# A minibinder against a bacterial DUF309 protein

The target is a bacterial DUF309 domain-containing protein, and the sequence used here may be just one domain of it.

Target sequence: MTKNKTEEDYLLDGIDLFNSRKFYAAHDSWEYLWTEYPLKDSLFIQGLIQLSVAYFHITNLNLTGSKNLFNKSLPKLKKFPSSHRNINVEEIIILAEKSLNKVIDIDKVNQFDWSLVPQIKLKK

Starting binder, 77 residues: MNKRYAKFFSEEEMEQVDKIVEKAFELAKERGLEPTNENIEDALYEVMKQEGVPVKSMSVPAIDAIVDEIIEELERQ

Predicted complex (target, then binder):
């Protein structure tokens, strides 16, 4: 059993879940990180959680909720350098902004372009 | 307030949470804050600090529900 998963393990598990489009589960992993670990960059983790919830809202037919969560997430992520925790934050921001613009422009969830969802990539 | 944030807290927690929410609402009014996500989130965190409640003791969805409730109440004024 993995009762002793590290801070990094919860981060990476959330990334894998997000990249698999399991947005609710990704938020759960990062939420555990948020609540249980001493974080110097808690704002970044909060931003990731909100990002995953924004995409979850799209899958849950809730465009209004999605817009709200993108608007909470993006300002937080933008406070961090283009590479943070070895994550390509700049790419995430670019695609999240495009996702938000699409969500604003459409009336129905089936009009959303799922290619706009970032794949969270690790940088060196 | 409709207290949509209540679903995130036990009955035992609700008295303290309601106090925090009311104080954050009043702080925002006193300072004339525009009801933006950032302004209200900052006010909430300040009140939580004043009350000795760590921000991380609340889940992010719970924080978001509280912020949304305060914004909606301010917009009704």
């Amino acid at each position: 059993m993995t009762k002793n998963k590290t801070e990094e393990d919860y981060l990476l598990d959330g990334i894998d879940l997000f990249n698999s489009r399991k947005f609710y589960a990704a938020h759960d992993s990062w939420e555990y990180l948020w609540t249980e670990y001493p974080l110097k960059d808690s704002l970044f983790i909060q931003g990731l959680i909100q990002l995953s919830v924004a995409y979850f809202h799209i899958t849950n037919l809730n465009l209004t909720g999605s817009k709200n969560l993108f608007n909470k997430s993006l300002p937080k992520l933008k406070k961090f350098p283009s590479s943070h925790r070895n994550i390509n934050v700049e790419e995430i921001i670019i695609l999240a902004e495009k996702s938000l613009n699409k969500v604003i422009d459409i009336d129905k969830v089936n009009q959303f372009d799922w290619s706009l969802v970032p794949q969270i990539k690790l940088k060196k | 307030m409709n207290k949509r944030y209540a679903k995130f807290f036990s009955e035992e927690e609700m008295e303290q949470v309601d106090k925090i929410v009311e104080k954050a609402f009043e702080l925002a009014k006193e300072r004339g804050l525009e009801p933006t996500n950032e302004n209200i989130e900052d006010a909430l965190y300040e009140v939580m600090k004043q009350e000795g409640v760590p921000v991380k003791s609340m889940s992010v969805p719970a924080i978001d529900a509280i912020v949304d409730e305060i914004i909606e109440e301010l917009e009704r004024q």

The site is mostly helical. It runs from the target's Glu31 and Trp34, through a loop containing Tyr37, past Gln46, Ile49 and Gln50, to Asn68, Lys72 and Lys76. The binder meets it with helix 3, helix 4 and the loop between them.

All structures here are computational predictions, and the effects are calculated at their interfaces rather than measured. Each round mutates the parent, meaning the best design so far, and mutations carry forward only when the variant replaces it.

## The binder's loop and flanking helices

Round 1 makes S59D/D68F, and predicted binding is greatly reduced. In the parent, the binder's Ser59 rests against the target's Glu31, while its Asp68 hydrogen-bonds to the target's Asn68 and forms a salt bridge with Lys72. The variant cannot be placed reliably. Putting an acid beside Glu31 and taking one away from Lys72 could both hurt, but their effects cannot be separated.

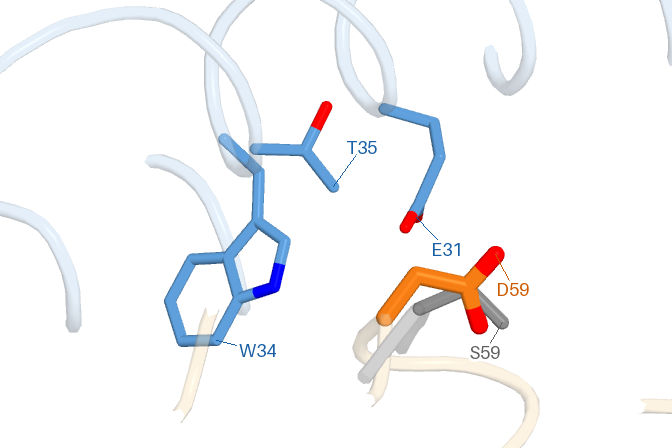
S59D overlaid on the parent's pose near Glu31, Trp34 and Thr35, with the old side chain gray, the new one orange and target residues blue. These views use one predicted model apiece and draw its polar contacts as dashes; the text follows the consensus of the predictions, so the two can differ.

V55M, in round 2, is computed to be unfavorable. The binder's Val55 lies against the target's Trp34, and with methionine the binding mode becomes uncertain. Both side chains are hydrophobic, so the longer, more flexible one may simply fit less well.

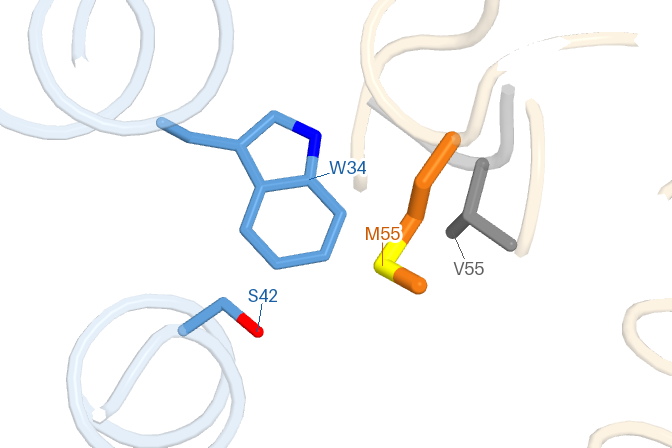
V55M superposed on the parent's pose, with the target's Trp34 and Ser42.

Round 3 tries Y45L, which sharply reduces predicted binding. Tyr45, on the binder's helix 3, hydrogen-bonds to the target's Gln46. Leucine has neither the hydroxyl nor the ring, and either loss could explain why no dependable pose emerges.

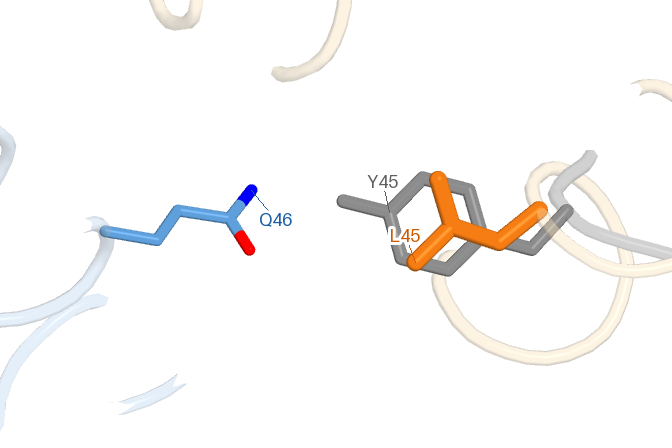
Y45L beside the target's Gln46.

With K56G/M58Y in round 4, predicted binding is improved, and this variant becomes the parent. The binder's Lys56 gives up its hydrogen bond to the backbone of the target's Tyr37, leaving a glycine that only grazes Trp34 and Thr35. Tyr58 keeps the backbone hydrogen bond that methionine makes to Trp34.

Further away, the binder's Asp64 gains a salt bridge and a backbone hydrogen bond with the target's Lys72, while its Asn37 loses a hydrogen bond to that lysine. The interface seems to settle a little differently, and this round alone cannot credit either mutation.

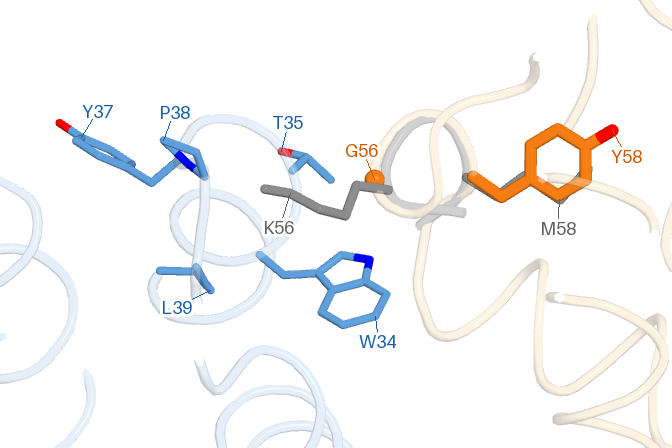
K56G/M58Y with the target's Trp34, Thr35, Tyr37, Pro38 and Leu39.

Round 5 introduces E41L, computed to be strongly unfavorable. From helix 3, the binder's Glu41 hydrogen-bonds to the target's Gln46 and pairs with the charge of Lys76. Leucine can do neither, which probably accounts for the lack of a well-defined complex.

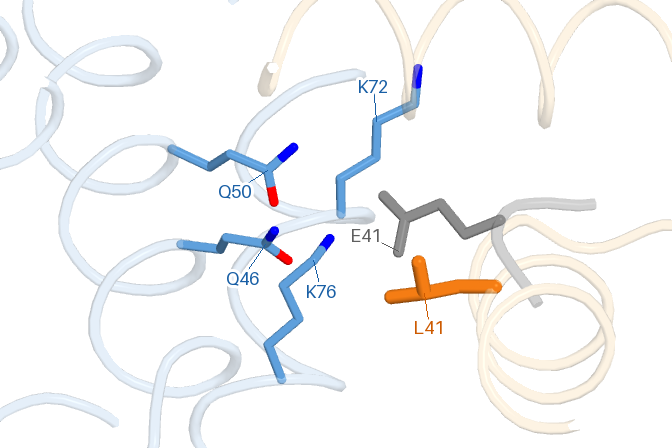
E41L among the target's Gln46, Gln50, Lys72 and Lys76.

For V60G, in round 6, predicted binding falls steeply. Val60, on the binder's helix 4, nestles among the target's Glu31, Trp34, Gln46, Ile49 and Gln50, and its backbone hydrogen-bonds to Glu31. The variant has no trustworthy pose. Glycine would leave that hollow empty and may loosen the helix too.

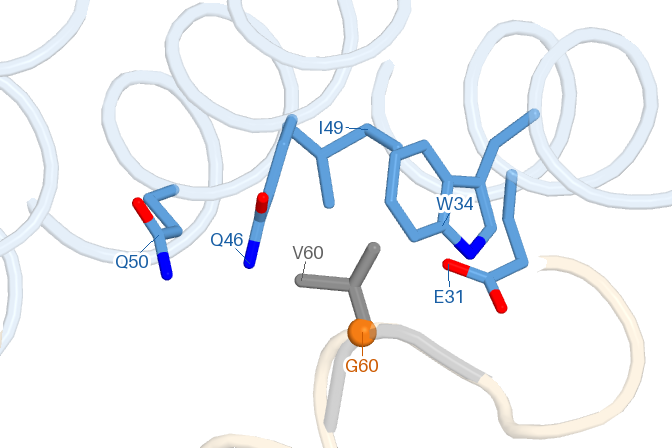
V60G laid onto the parent's pose, with the target's Glu31, Trp34, Gln46, Ile49 and Gln50.

Round 7 combines V55T/S59V, and predicted binding is much reduced. Threonine resembles the binder's Val55 in shape but would bring a hydroxyl up to the target's Trp34. Ser59, only lightly touching Glu31 and Trp34 in this parent, becomes bulkier and nonpolar. The placement is uncertain, and either mutation could be responsible.

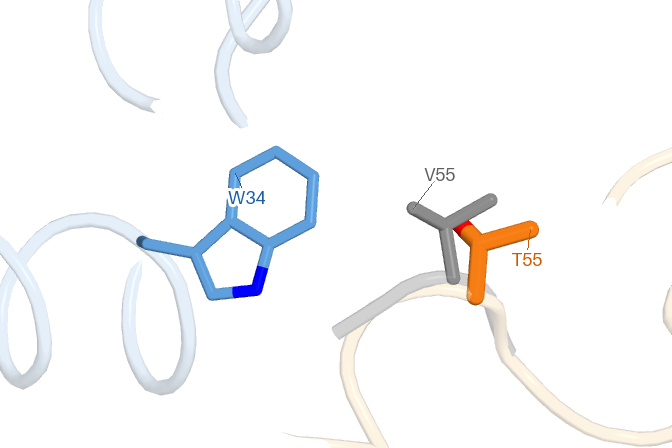
V55T overlaid on the parent's pose next to the target's Trp34.

## Helix 3 and the target's lysines

N37D, in round 8, is computed to be highly unfavorable. The binder's Asn37 sits against the target's Lys72, so an acid might seem a natural partner, yet the variant has no reliable pose. The contacts do not explain this, although the binder's Asp64 and Asp68 already pair with that lysine and further negative charge may be unwelcome.

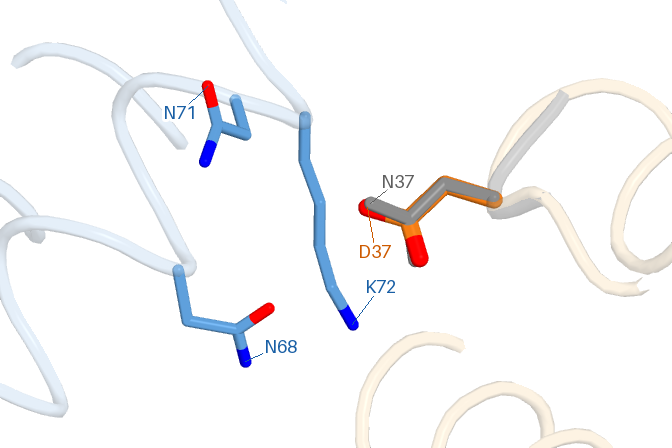
N37D superposed on the parent's pose near the target's Asn68, Asn71 and Lys72.

Round 9 makes N37G/E38Q, with a large reduction in predicted binding. The pair removes the binder side chain that leans on the target's Lys72 and neutralizes Glu38, which forms a salt bridge with the target's Lys79. The complex is too uncertain to show which loss matters.

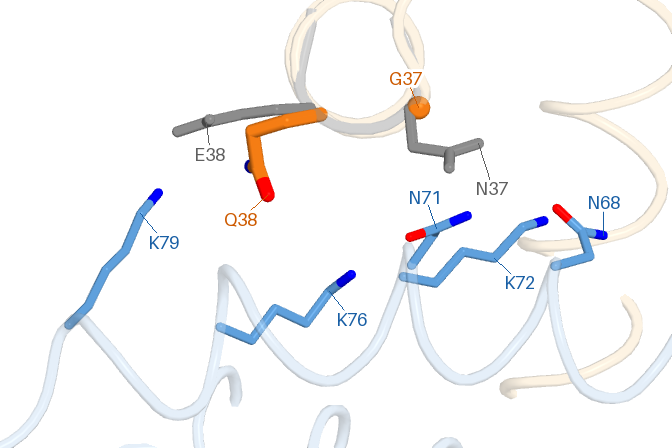
N37G/E38Q laid onto the parent's pose, with the target's Asn68, Asn71, Lys72, Lys76 and Lys79.

Round 10 takes E38Q alone, and predicted binding is again greatly reduced, without a dependable pose. Glutamine keeps the size of the binder's Glu38 but not its charge, which points to attraction to the target's Lys79 as useful in this parent. Since this mutation suffices for a large drop, round 9 says little about Gly37.

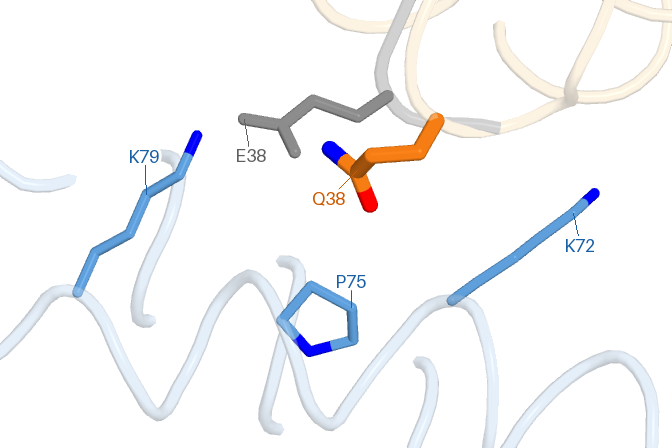
E38Q near the target's Lys72, Pro75 and Lys79.

In round 11, N37S is computed to be very unfavorable. Serine is shorter than the binder's Asn37 and may not reach the target's Lys72, though the pose is too doubtful to tell. Since neutral serine and similarly sized aspartate both fare badly, I infer that the position needs the amide itself.

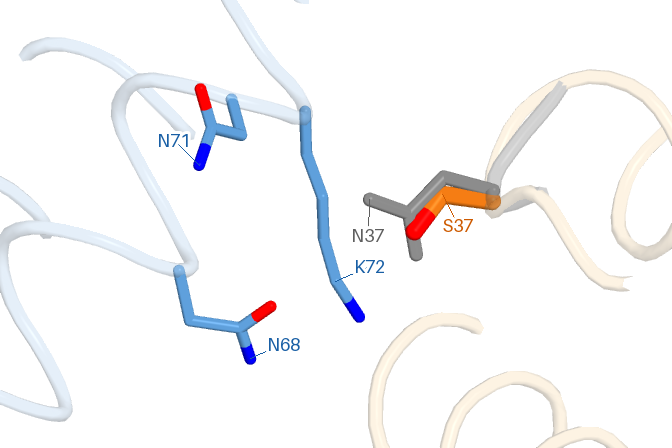
N37S overlaid on the parent's pose beside the target's Asn68, Asn71 and Lys72.

## Around the target's Glu31 and Trp34

Round 12 tests Y58F, and predicted binding is reduced. The binder's Tyr58 bonds to the target's Trp34 through its backbone, which phenylalanine should also manage, yet the variant cannot be positioned with confidence. The interface contacts offer no reason why the hydroxyl should matter.

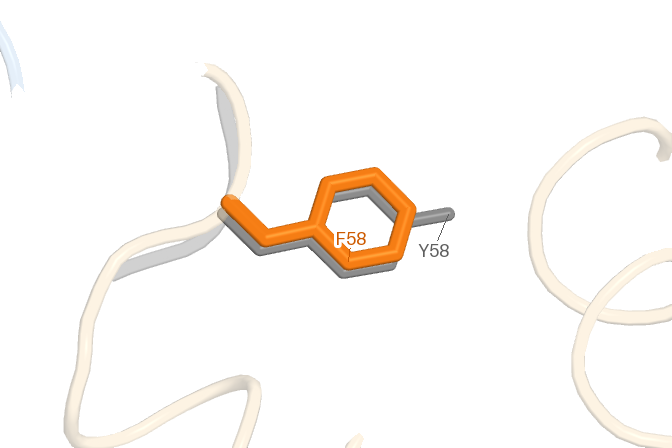
Y58F, with no target residue close enough to be drawn.

P61S, in round 13, greatly improves predicted binding and enters the parent. Pro61, on the binder's helix 4, only brushes the target's His27 and Glu31. Serine hydrogen-bonds to both and adds a backbone hydrogen bond to Glu31. The likely advantage is that it offers a hydroxyl and a backbone NH, both absent from proline, to polar groups already within reach.

Elsewhere, the binder's Asn37 regains its hydrogen bond to the target's Lys72, and Asp64 loses its salt bridge and backbone hydrogen bond there. The improvement evidently does not depend on those Asp64 bonds.

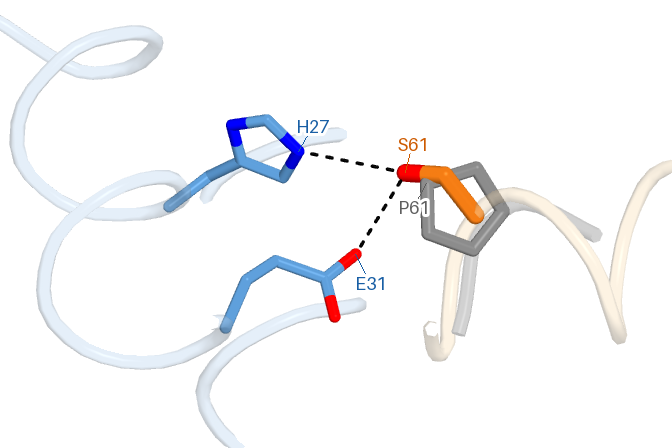
P61S with the target's His27 and Glu31.

Round 14 restores the starting residue with G56K, which is computed to be favorable and gives a new parent. Where glycine skims the target's Trp34 and Thr35, the binder's Lys56 lies against Trp34 and hydrogen-bonds to the backbones of Trp34 and Tyr37. Its long aliphatic stem and terminal amine suit a spot offering both a ring and backbone carbonyls.

The binder's Ile63 loses its contact with Trp34, apparently an affordable cost. The result hints that Tyr58 supplied the gain in round 4, although Ser61 has since changed the background.

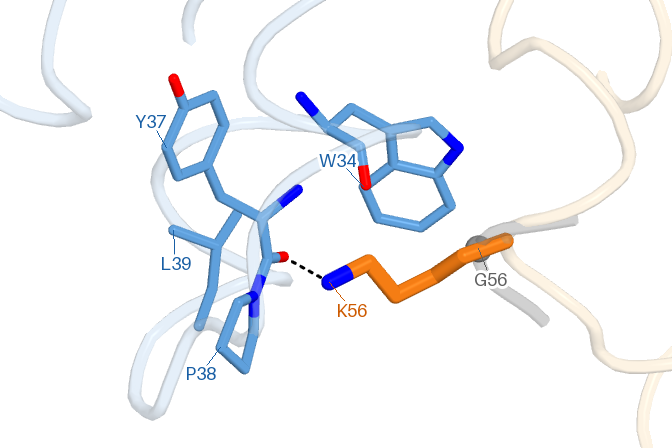
G56K with the target's Trp34, Tyr37, Pro38 and Leu39.

With S59G in round 15, predicted binding is markedly reduced. The binder's Ser59 makes only glancing contact with the target's Glu31 and Trp34, as does glycine, which also grazes Thr35. The neighbors change more: Lys56 now leans on Thr35, and Tyr58 loses its backbone hydrogen bond to Trp34. Serine probably helps hold the loop in shape, and glycine lets it shift.

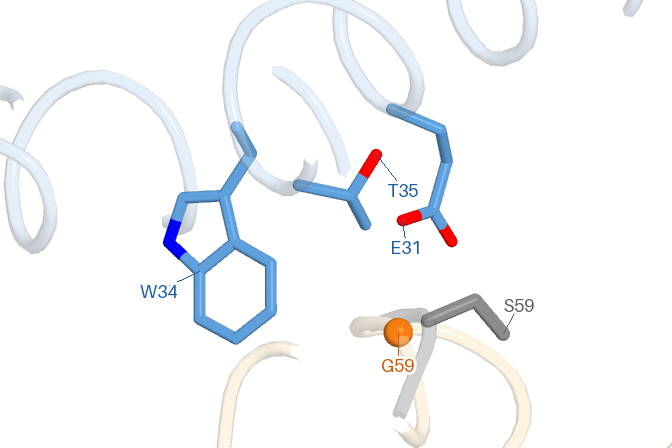
S59G near the target's Glu31, Trp34 and Thr35.

## Helix 4 along the target's Gln50 and Lys72

Round 16 makes D64S, and predicted binding is reduced. The binder's Asp64 hydrogen-bonds to the target's Gln50 and rests against both Gln50 and Lys72. Serine retains the hydrogen bond and the Lys72 contact but no longer packs against Gln50. The binder also loses the hydrogen bonds from Glu41 to Gln46 and from Asp68 to Asn68, suggesting that aspartate steadies a wider polar network.

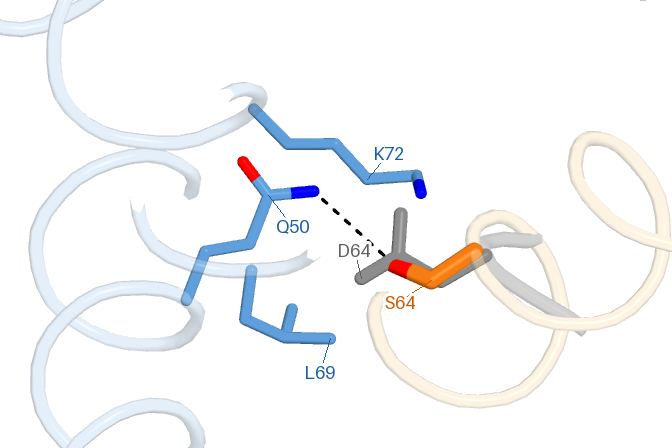
D64S with the target's Gln50, Leu69 and Lys72.

V60G/D64T, in round 17, is computed to be strongly unfavorable. It strips the binder's Val60 from the hollow by the target's Trp34 and Ile49 and replaces the acid facing Gln50 and Lys72, leaving no credible pose. V60G alone causes a large drop in an earlier parent, so threonine cannot be judged here.

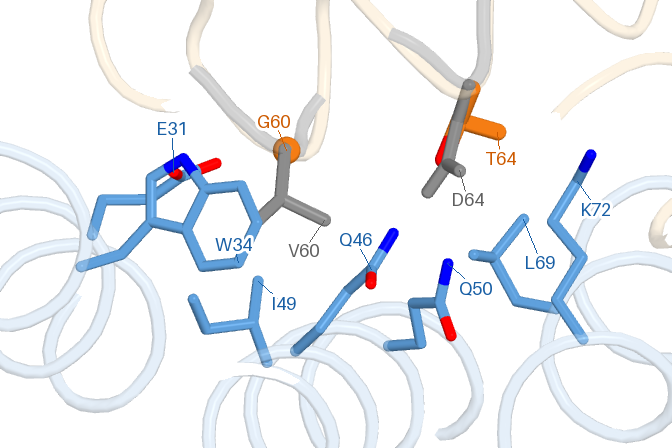
V60G/D64T superposed on the parent's pose, with the target's Glu31, Trp34, Gln46, Ile49, Gln50, Leu69 and Lys72.

In round 18, D64A reduces predicted binding severely. The binder's Ala64 still touches the target's Lys72, and Val67 now does too, but the hydrogen bond to Gln50 is gone, as is the one from Glu41 to Gln46. The milder loss with serine suggests that bonding to Gln50 is a substantial part of this position's job.

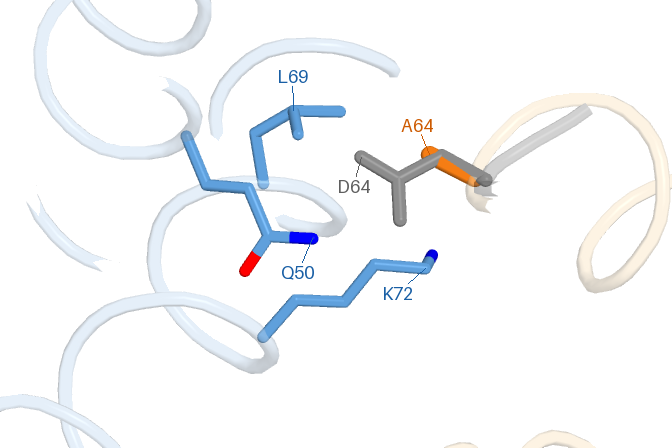
D64A with the target's Gln50, Leu69 and Lys72.

Round 19 pairs Y58I/D68S, and predicted binding is greatly reduced. The binder's Ile58 preserves the backbone hydrogen bond to the target's Trp34. Ser68 makes only faint contact with Lys72, losing aspartate's salt bridge there and its hydrogen bond to the target's Asn68. That is the visible damage, but position 58 is also sensitive, so both mutations may contribute.

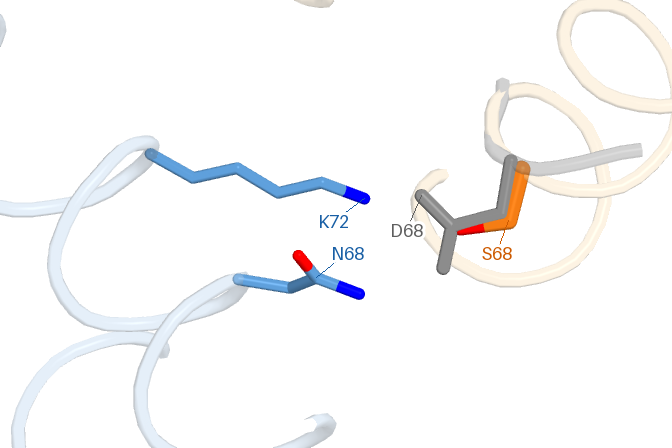
D68S beside the target's Asn68 and Lys72.

## What this target wants

The best design is the parent from round 14. It differs from the start by M58Y/P61S, with Lys56 removed and then restored. Its predicted binding is greatly improved over the start, and its interface is modelled with confidence.

Final binder: MNKRYAKFFSEEEMEQVDKIVEKAFELAKERGLEPTNENIEDALYEVMKQEGVPVKSYSVSAIDAIVDEIIEELERQ

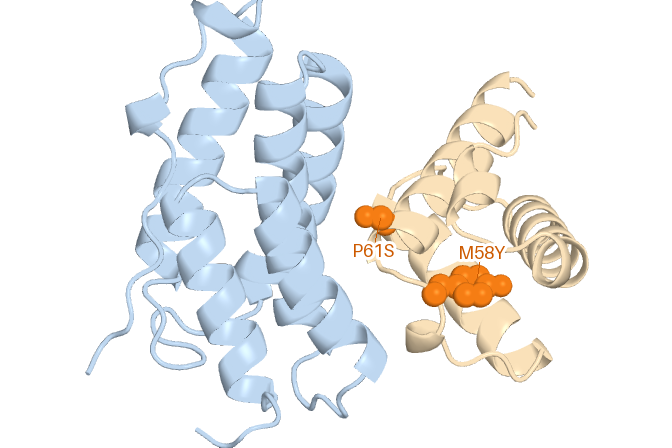
The final complex, with the target pale blue, the binder pale orange and the side chains that differ from the start as orange spheres.

The predictions favor a compact hydrophobic contact supported by specific polar ones. The binder's Val60 fills the hollow by the target's Trp34 and Ile49, while Val55 and Lys56 lie against Trp34, the lysine also reaching the target's backbone. Position 61 does best with serine, a small donor for His27 and Glu31. Tyr58 and Ser59 are preferred in the loop, perhaps for its shape.

Toward the target's glutamines and lysines, the models favor hydrogen-bonding and acidic side chains on the binder: Tyr45 for Gln46, Glu41 for Gln46 and Lys76, Asp64 for Gln50, and neutral Asn37 for Lys72. Asp68 bridges the target's Asn68 and Lys72, though it is only tested in double mutants. Glu38 also looks worth keeping, even though its salt bridge to Lys79 does not appear in the final interface.

The predictions argue against glycine at binder positions 59 or 60, a longer side chain at 55, nonpolar replacements at 41, 45 or 64, and an extra acid at 37.